Our target was a bacterial ATP-binding protein, and the binder was an antibody Fv. The site combined helices and loops, with hydrophobic side chains lying close to acidic ones.

Here is the target: MSEAGKLYFLCGKMAAGKSTLARELAQRGAAILLVQDEWLEHLFPDDIVDVPAFAKFSARLRAALTDHICTLLSRGTSVVLDFPGNTRTQRAWFRELLKRAKADHELHFIDAPDELCKAQLRDRSRHLAVGTPWTTDAEFDAITKFFQPPTADEGFNVIRCQRAQGAGDDRREGSATRPIQNTDEPV

And here is the starting antibody: VH: EVQLVESGGGLVQPKGSLKLSCAASGFTLSDYFMNWVRQAPGKGLEWVARILVEKNNYATYYADSVKDRFTISRDDSQSMLYLQMNNLKTEDTAMYYCVREEPVKIGSVFFHYFDYWGQGTLVTVSA VL: DIQMTQSTSSLSASLGDRVTISCRASQDVDMYLNWYQQKPDGTVKVLIYYVSILASGVPSRFSGSGSGTDYSLTISNLEQEDIATYFCQQAFGDPWTFGGGTKLEIK

Modelled complex:
Amino acid sequence: MSEAGKLYFLCGKMAAGKSTLARELAQRGAAILLVQDEWLEHLFPDDIVDVPAFAKFSARLRAALTDHICTLLSRGTSVVLDFPGNTRTQRAWFRELLKRAKADHELHFIDAPDELCKAQLRDRSRHLAVGTPWTTDAEFDAITKFFQPPTADEGFNVIRCQRAQGAGDDRREGSATRPIQNTDEPV
Amino acid sequence: EVQLVESGGGLVQPKGSLKLSCAASGFTLSDYFMNWVRQAPGKGLEWVARILVEKNNYATYYADSVKDRFTISRDDSQSMLYLQMNNLKTEDTAMYYCVREEPVKIGSVFFHYFDYWGQGTLVTVSA
Amino acid sequence: DIQMTQSTSSLSASLGDRVTISCRASQDVDMYLNWYQQKPDGTVKVLIYYVSILASGVPSRFSGSGSGTDYSLTISNLEQEDIATYFCQQAFGDPWTFGGGTKLEIK
């Protein structure tokens, strides 16, 4: 019996916990995790300085990865995509992958309250390096206006992940700050 | 208090040269992308040039109308921005504004806007 | 280049009025639309970014709206200090471009 890999991808508001869940899914499913922001940072560390640059390089990344992801899936390797999936247009690429690879899938929808997401964004921003984005409540609201939860006509197998208030508002002493950690510093 | 003060404007003949300066205070210049924007008399605003920071190797960008004639540069240690203008033309006559760029990226959304403007320095190119 | 059109170049209104200034882009700018105020003495400041987000220190009587190619700036309860020229600007395409401006005067 041949067995194709499974494709996992995510949908959730800013700071809802998508990256954490993506890592968990990769561990649980023995899947390869791909993170768009990590790829873009490694390939184009100094080039993504405006909207035209982001659109250009993110499209190049997707084009470069499409055949590779499909090959992984067809050979029985599962893949988790930590890539943008909050709009119908963004999810169209996932549908293309599924169609080409004829793979099984799960769309994990993280359902978190806006106030939880805003609180987590404010907490993250307190100790960020200069030049790191600070998302205000008004900016969150403006971006969230375009959030499109998955609908039945899209045909995805949706797994709903309810975030309880306080899950990200947890005062975890050991992880409250990773003091002086520079995430973009080369070794 | 953020301040941007331009200087170096004046009257110059066509094909002449002029160097504009912008003194920045109230913020750390090295943290910000900087721009020049100009306004011809009785006209609207036109973006002219952009310079990034050390992380980006001080990359520069120019409007087609000034490419190869203008050079934007910065001295972060002295908090200065410059615009060297060569081979000036009558259409370069304008008020030149030193402008700070607020580049905020949140997910895939960029909030790019010019948050602080100087008062401008007038350049007149006339035969 | 993306052309930004403010069809009204000049506008007169009375104190306390509600005024709307229009801006049209030659193509969809995906909400990357900002508004600037230029006072008569030439000083310029940002009012609104990303269509509707007020910049720091901007009074709540200013608001912005729109999508796609059509955007507007609204000033409610017009005050004397609002005498200025207002410019829209797109930050979607290269190069960034401005509208021609709308000069607002008090009757």

Every structure and effect I'll describe was computed, with no experimental confirmation. HC and LC mark the antibody's heavy and light chains, each numbered sequentially. Every trial began from the best design so far, which I'll call the parent.

## Trial 1: Two basic residues

The first trial changed HC Arg50 to Gly in CDR-H2 and HC Lys105 to Ser in CDR-H3. The arginine had formed a salt bridge with target Asp50 and a hydrogen bond to the backbone of target Val49. The lysine had rested against target Phe54.

Predicted affinity declined steeply from the parent's. The variant could not be placed reliably on the target. Losing a charge pair seemed a plausible cause, but the two edits could not be separated.

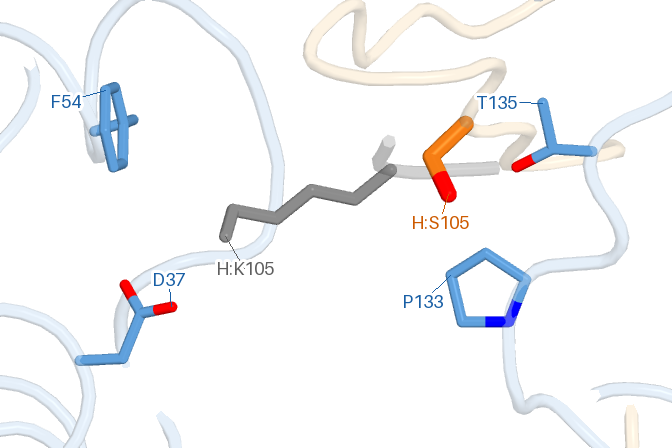
HC Lys105 to Ser, overlaid on the parent's pose near target Asp37, Phe54, Pro133 and Thr135, with the old side chain gray, the new one orange and target residues blue. Each close-up shows one of several predicted models, with close polar atoms joined by dashes; only those that persist from model to model count as bonds in the text.

## Trial 2: An amide in CDR-H3

Next came HC Lys105 to Asn alone, again replacing the residue that touched target Phe54.

Recognition of the target was predicted to continue about as before. The pose shifted, the asparagine only grazed target Ile48, LC Asp94 reached target Pro52, and LC Ile53 left target Ala138. Apparently the lysine was dispensable here, but the parent stayed.

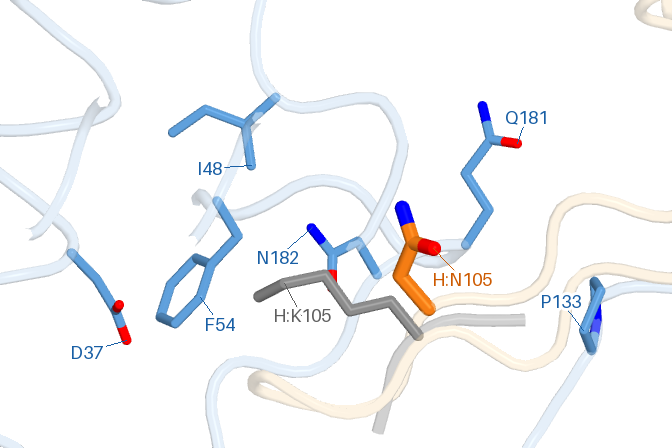
HC Lys105 to Asn, near target Ile48, Phe54 and Pro133.

## Trial 3: An aromatic on each chain

This trial paired HC Phe33 to Leu in CDR-H1 with LC Tyr49 to Lys in the framework. The phenylalanine had contacted target Val49, and the tyrosine had hydrogen-bonded to target Glu139.

The variant's computed affinity was lower, and its pose was uncertain. You might expect lysine to suit a nearby glutamate, but any such attraction seemingly fell short of replacing the two rings.

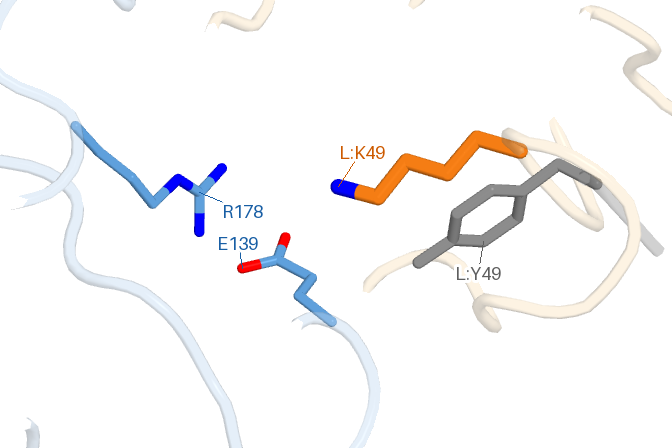
LC Tyr49 to Lys, with target Glu139 and Arg178.

## Trial 4: Around a target valine

HC Phe33 to Tyr came with HC Leu52 to Asp, in CDR-H2. Both original side chains had leaned on target Val49.

Incorporating them sharply reduced predicted affinity, and no dependable pose emerged. A hydroxyl and a charge may have been costly to bury against valine, though either edit could have dominated.

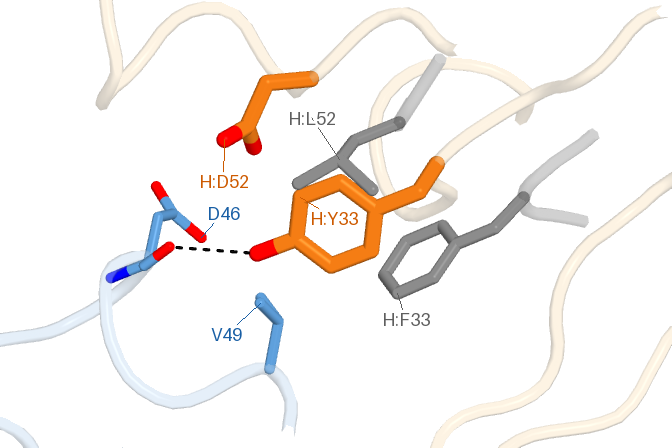
HC Phe33 to Tyr and HC Leu52 to Asp, with target Asp46 and Val49.

## Trial 5: A glycine in CDR-H3

HC Lys105 to Gly removed the side chain beside target Phe54 altogether.

This sequence was modelled to bind about as tightly as the parent, and was not kept. The pose moved, and the glycine made no lasting contact. With two replacements now tolerated here, the arginine edit became the likelier explanation for the first trial.

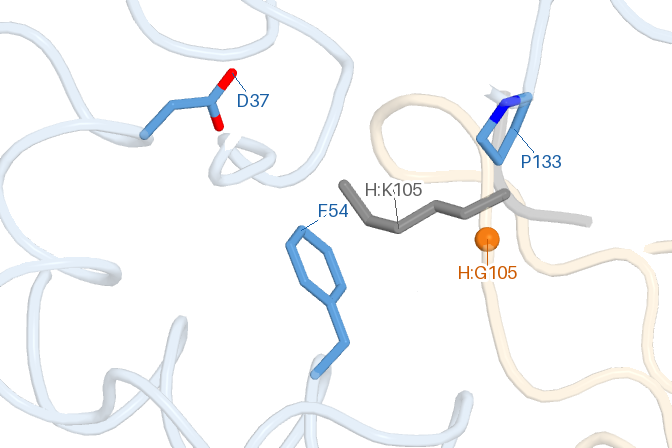
HC Lys105 to Gly, with target Asp37, Phe54 and Pro133.

## Trial 6: Neighbouring phenylalanines

Still in CDR-H3, we had HC Phe110 to Val and HC Phe111 to Met. The first ring had touched target Asp50, Val51 and Phe54, and the second target Glu139 and Ile143.

Under these edits, predicted affinity hardly moved, so the parent stood. The valine retained only target Asp50, and the methionine only target Ile143. Neither ring appeared essential, despite its reach.

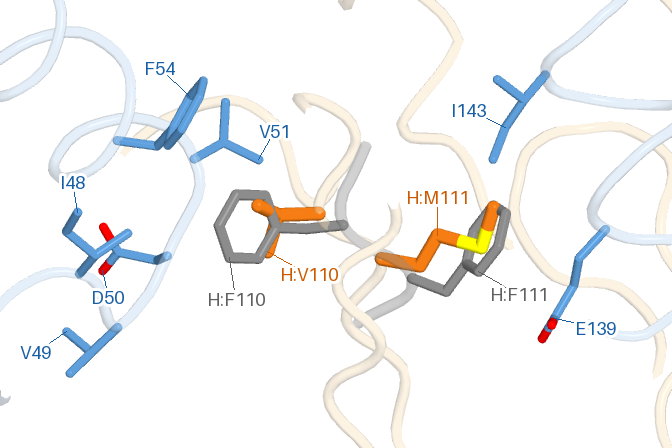
HC Phe110 to Val and HC Phe111 to Met, near target Asp50, Val51, Phe54, Glu139 and Ile143.

## Trial 7: A longer acid

HC Asp31 to Glu lengthened a CDR-H1 residue that had no consistent contact with the target.

Computed affinity showed no real departure from the parent's, and the edit was dropped. The glutamate also stayed unengaged, as one would expect of a conservative change outside the contact surface.

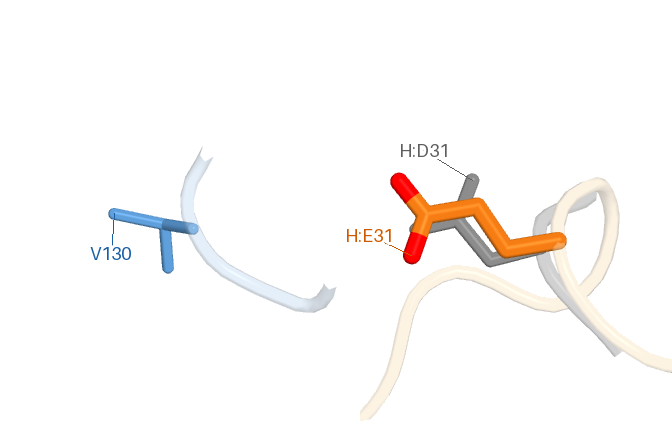
HC Asp31 to Glu, with target Val130.

## Trial 8: From ring to carboxylate

HC Phe111 to Asp put a small acid where a ring had lain against target Glu139 and Ile143.

Predicted recognition improved, and this variant became the parent. In a shifted pose, the aspartate sat against target Val51. HC Pro103 met target Pro133, HC Val104 met target Glu139, and the backbone of HC Lys105 hydrogen-bonded to target Thr135. In exchange, HC Arg50 lost its hydrogen bond to target Val49, HC Lys105 left target Phe54, and HC Ile106 left target Met14.

Why might an acid help where methionine, in its pair, had not? Perhaps it disfavored the old position beside target Glu139, letting the loop settle into a better fit.

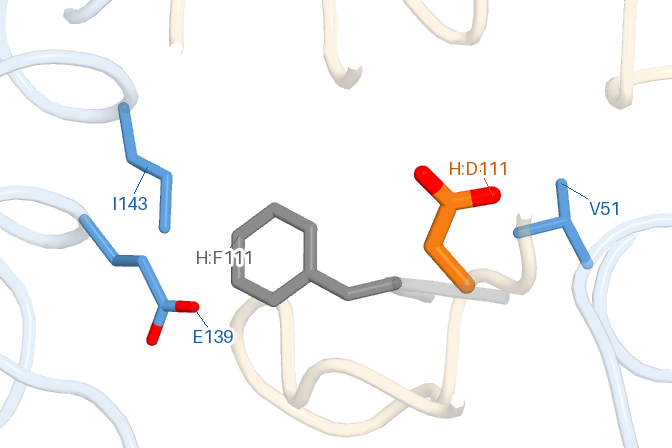
HC Phe111 to Asp, with target Val51, Glu139 and Ile143.

## Trial 9: A methyl in CDR-L3

LC Gly93 to Ala enlarged a residue that just brushed target Pro52.

The variant's expected affinity was similar, and the parent remained. The alanine still only skimmed that proline, while LC Asp94 gained a contact with it that apparently added little.

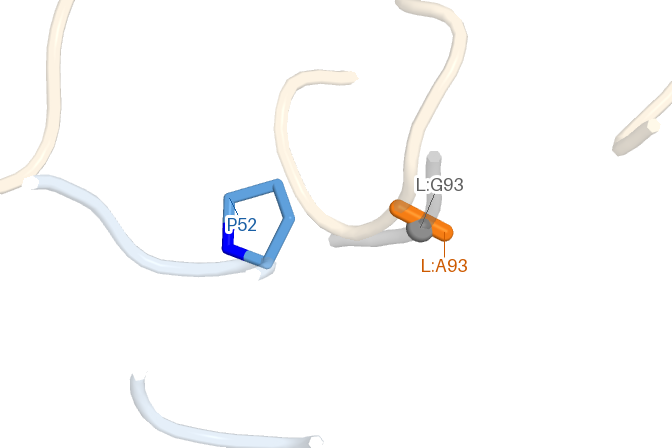
LC Gly93 to Ala, with target Pro52.

## Trial 10: A proline and a serine

HC Pro103 to Gln in CDR-H3 accompanied LC Ser52 to Thr in CDR-L2. The proline had rested on target Pro133, and the serine had lightly touched target Ala142 and Lys145.

Incorporating both reduced modelled affinity. The threonine behaved much like the serine, while the glutamine hydrogen-bonded to the backbone of target Val49 in a shifted pose. HC Val109 traded target Val51 and Phe54 for target Ile143, and HC Phe110 lost a backbone hydrogen bond with target Val51. The proline's rigidity may have held the loop in place, although this pair could not establish that.

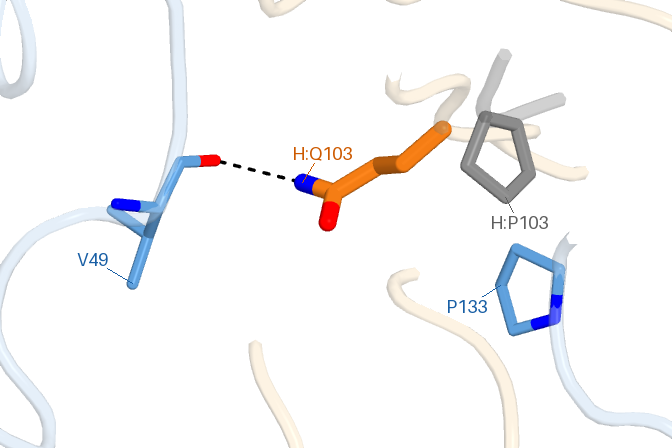
HC Pro103 to Gln, with target Val49 and Pro133.

## Trial 11: Two polar side chains

Now consider HC Gly107 to Ser with HC Phe110 to Asn, both in CDR-H3. The glycine had scarcely reached target Met14. The phenylalanine had contacted target Pro133, with its backbone bonded to that of target Val51.

This sequence was predicted to bind more tightly, and both edits were carried forward. The asparagine kept the proline contact, while the serine had no stable partner. HC Lys105 gained target Pro133, and HC His112 lost its hydrogen bond to the backbone of target Val49. The contacts did not clearly explain the gain, and neither edit could claim it alone.

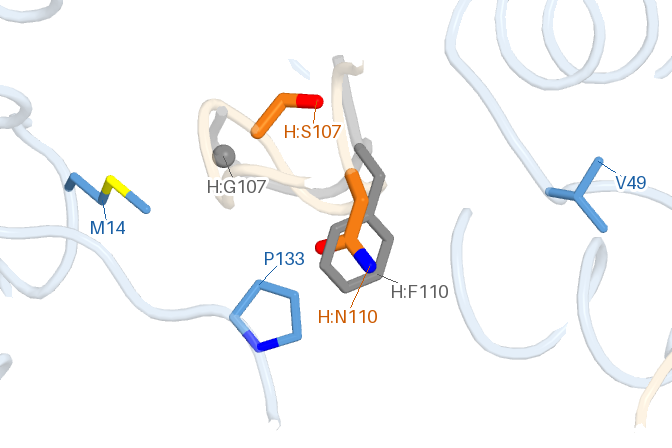
HC Phe110 to Asn and HC Gly107 to Ser, with target Met14, Val49 and Pro133.

## Trial 12: Facing the target's acids

HC Arg50 to Lys and LC Tyr49 to Ser replaced, respectively, the salt-bridge partner of target Asp50 and the hydrogen-bond partner of target Glu139.

Under these edits, computed affinity moved far downward. The lysine preserved the salt bridge, but the serine held no steady contact. HC Val109 also left target Asp50, and HC Asp111 left target Val51. Serine was probably too short to stand in for tyrosine, though losing arginine's broad, flat head may also have mattered.

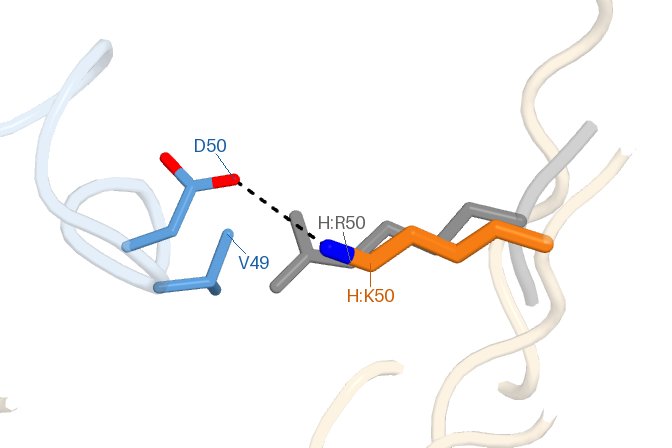
HC Arg50 to Lys, with target Val49 and Asp50.

## Trial 13: The proline alone

HC Pro103 to Tyr placed a large aromatic at the position touching target Pro133.

The prediction was a large decline in affinity. The tyrosine found no lasting partner, the pose shifted, and HC Lys105 lost target Pro133, Trp134 and Thr135. New polar bonds from CDR-H2 to target Asp46 and Val49 did not compensate. Together with the glutamine variant, this suggested that proline shaped the loop for its neighbours.

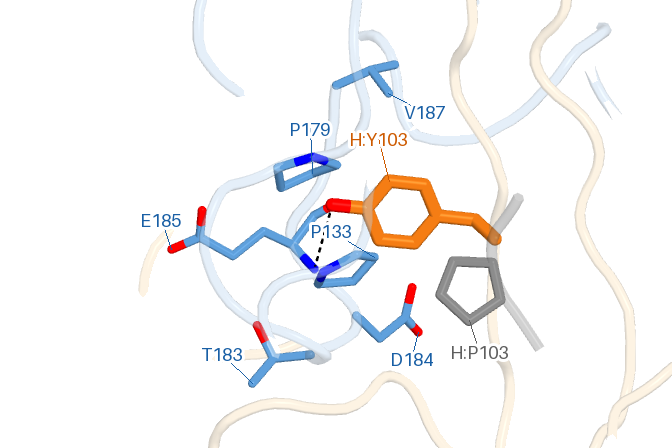
HC Pro103 to Tyr, with target residues including Pro133, Pro179 and Thr183.

## Trial 14: A shorter residue in CDR-L1

LC Met31 to Ala trimmed a side chain lying against target Phe146.

Recognition was predicted to improve, making this the new parent. The alanine still touched the same ring. A methyl group may have fitted with less crowding than flexible methionine, though the unchanged contacts offered no direct explanation.

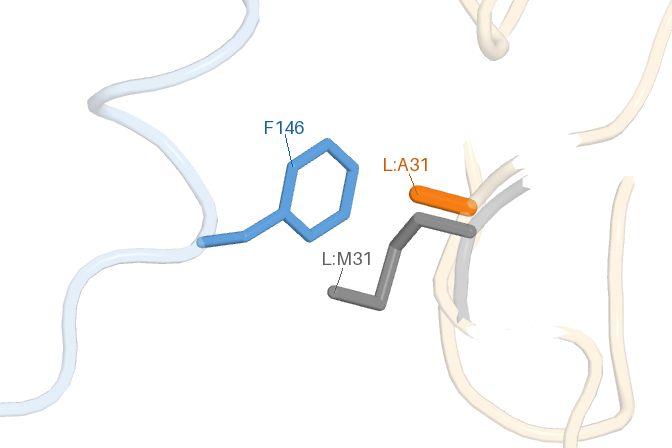
LC Met31 to Ala, with target Phe146.

## Trial 15: A branched residue in CDR-L3

LC Phe92 to Ile replaced a ring that contacted target Ala55.

The variant's predicted affinity was similar, so it was not adopted. The isoleucine touched target Val51 instead, plausibly an even exchange of hydrophobic contacts.

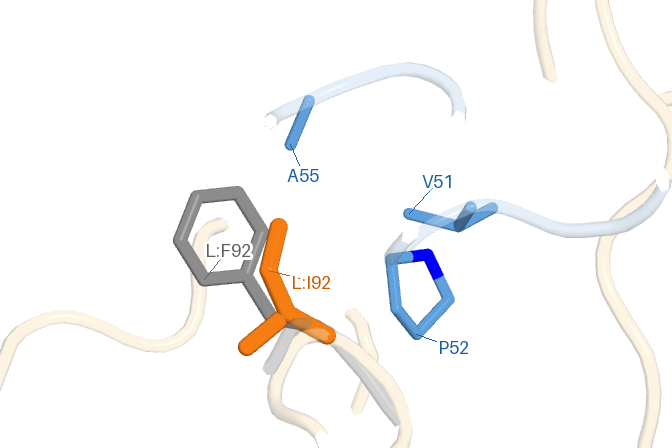
LC Phe92 to Ile, with target Val51, Pro52 and Ala55.

## What the target wanted

The best design overall carried HC Gly107 to Ser, HC Phe110 to Asn, HC Phe111 to Asp and LC Met31 to Ala. It was predicted to bind far better than the start, with a confidently modelled interface.

Here is its sequence: VH: EVQLVESGGGLVQPKGSLKLSCAASGFTLSDYFMNWVRQAPGKGLEWVARILVEKNNYATYYADSVKDRFTISRDDSQSMLYLQMNNLKTEDTAMYYCVREEPVKISSVNDHYFDYWGQGTLVTVSA VL: DIQMTQSTSSLSASLGDRVTISCRASQDVDAYLNWYQQKPDGTVKVLIYYVSILASGVPSRFSGSGSGTDYSLTISNLEQEDIATYFCQQAFGDPWTFGGGTKLEIK

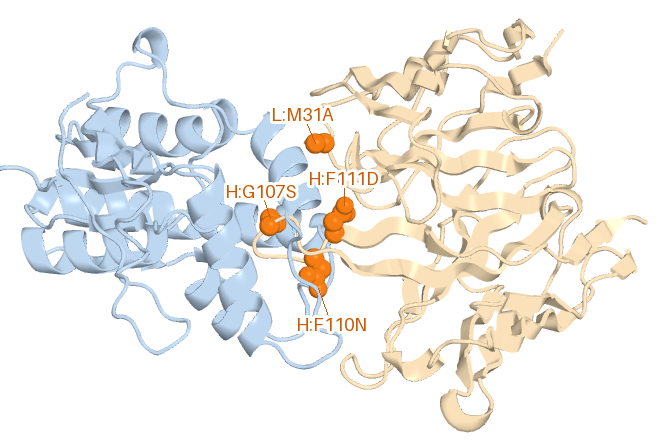
The whole final complex, with the target pale blue, the binder pale orange and side chains that differ from the start as orange spheres.

So what did the predictions favor? They favored keeping HC Arg50 opposite target Asp50, LC Tyr49 reaching target Glu139, and hydrophobic HC Phe33 and HC Leu52 around target Val49, although all four were only ever edited in pairs.

In CDR-H3, they favored rigid HC Pro103 against target Pro133, a backbone hydrogen bond from HC Lys105 to target Thr135, and small, acidic HC Asp111 beside target Val51, with polar HC Ser107 and HC Asn110 taken together. Against target Phe146, they preferred compact LC Ala31.

They argued against replacing that proline with larger residues, putting polar groups around target Val49, or shortening the partners of the target's acids. In these models, how CDR-H3 settled seemed to matter more than how bulky its side chains were.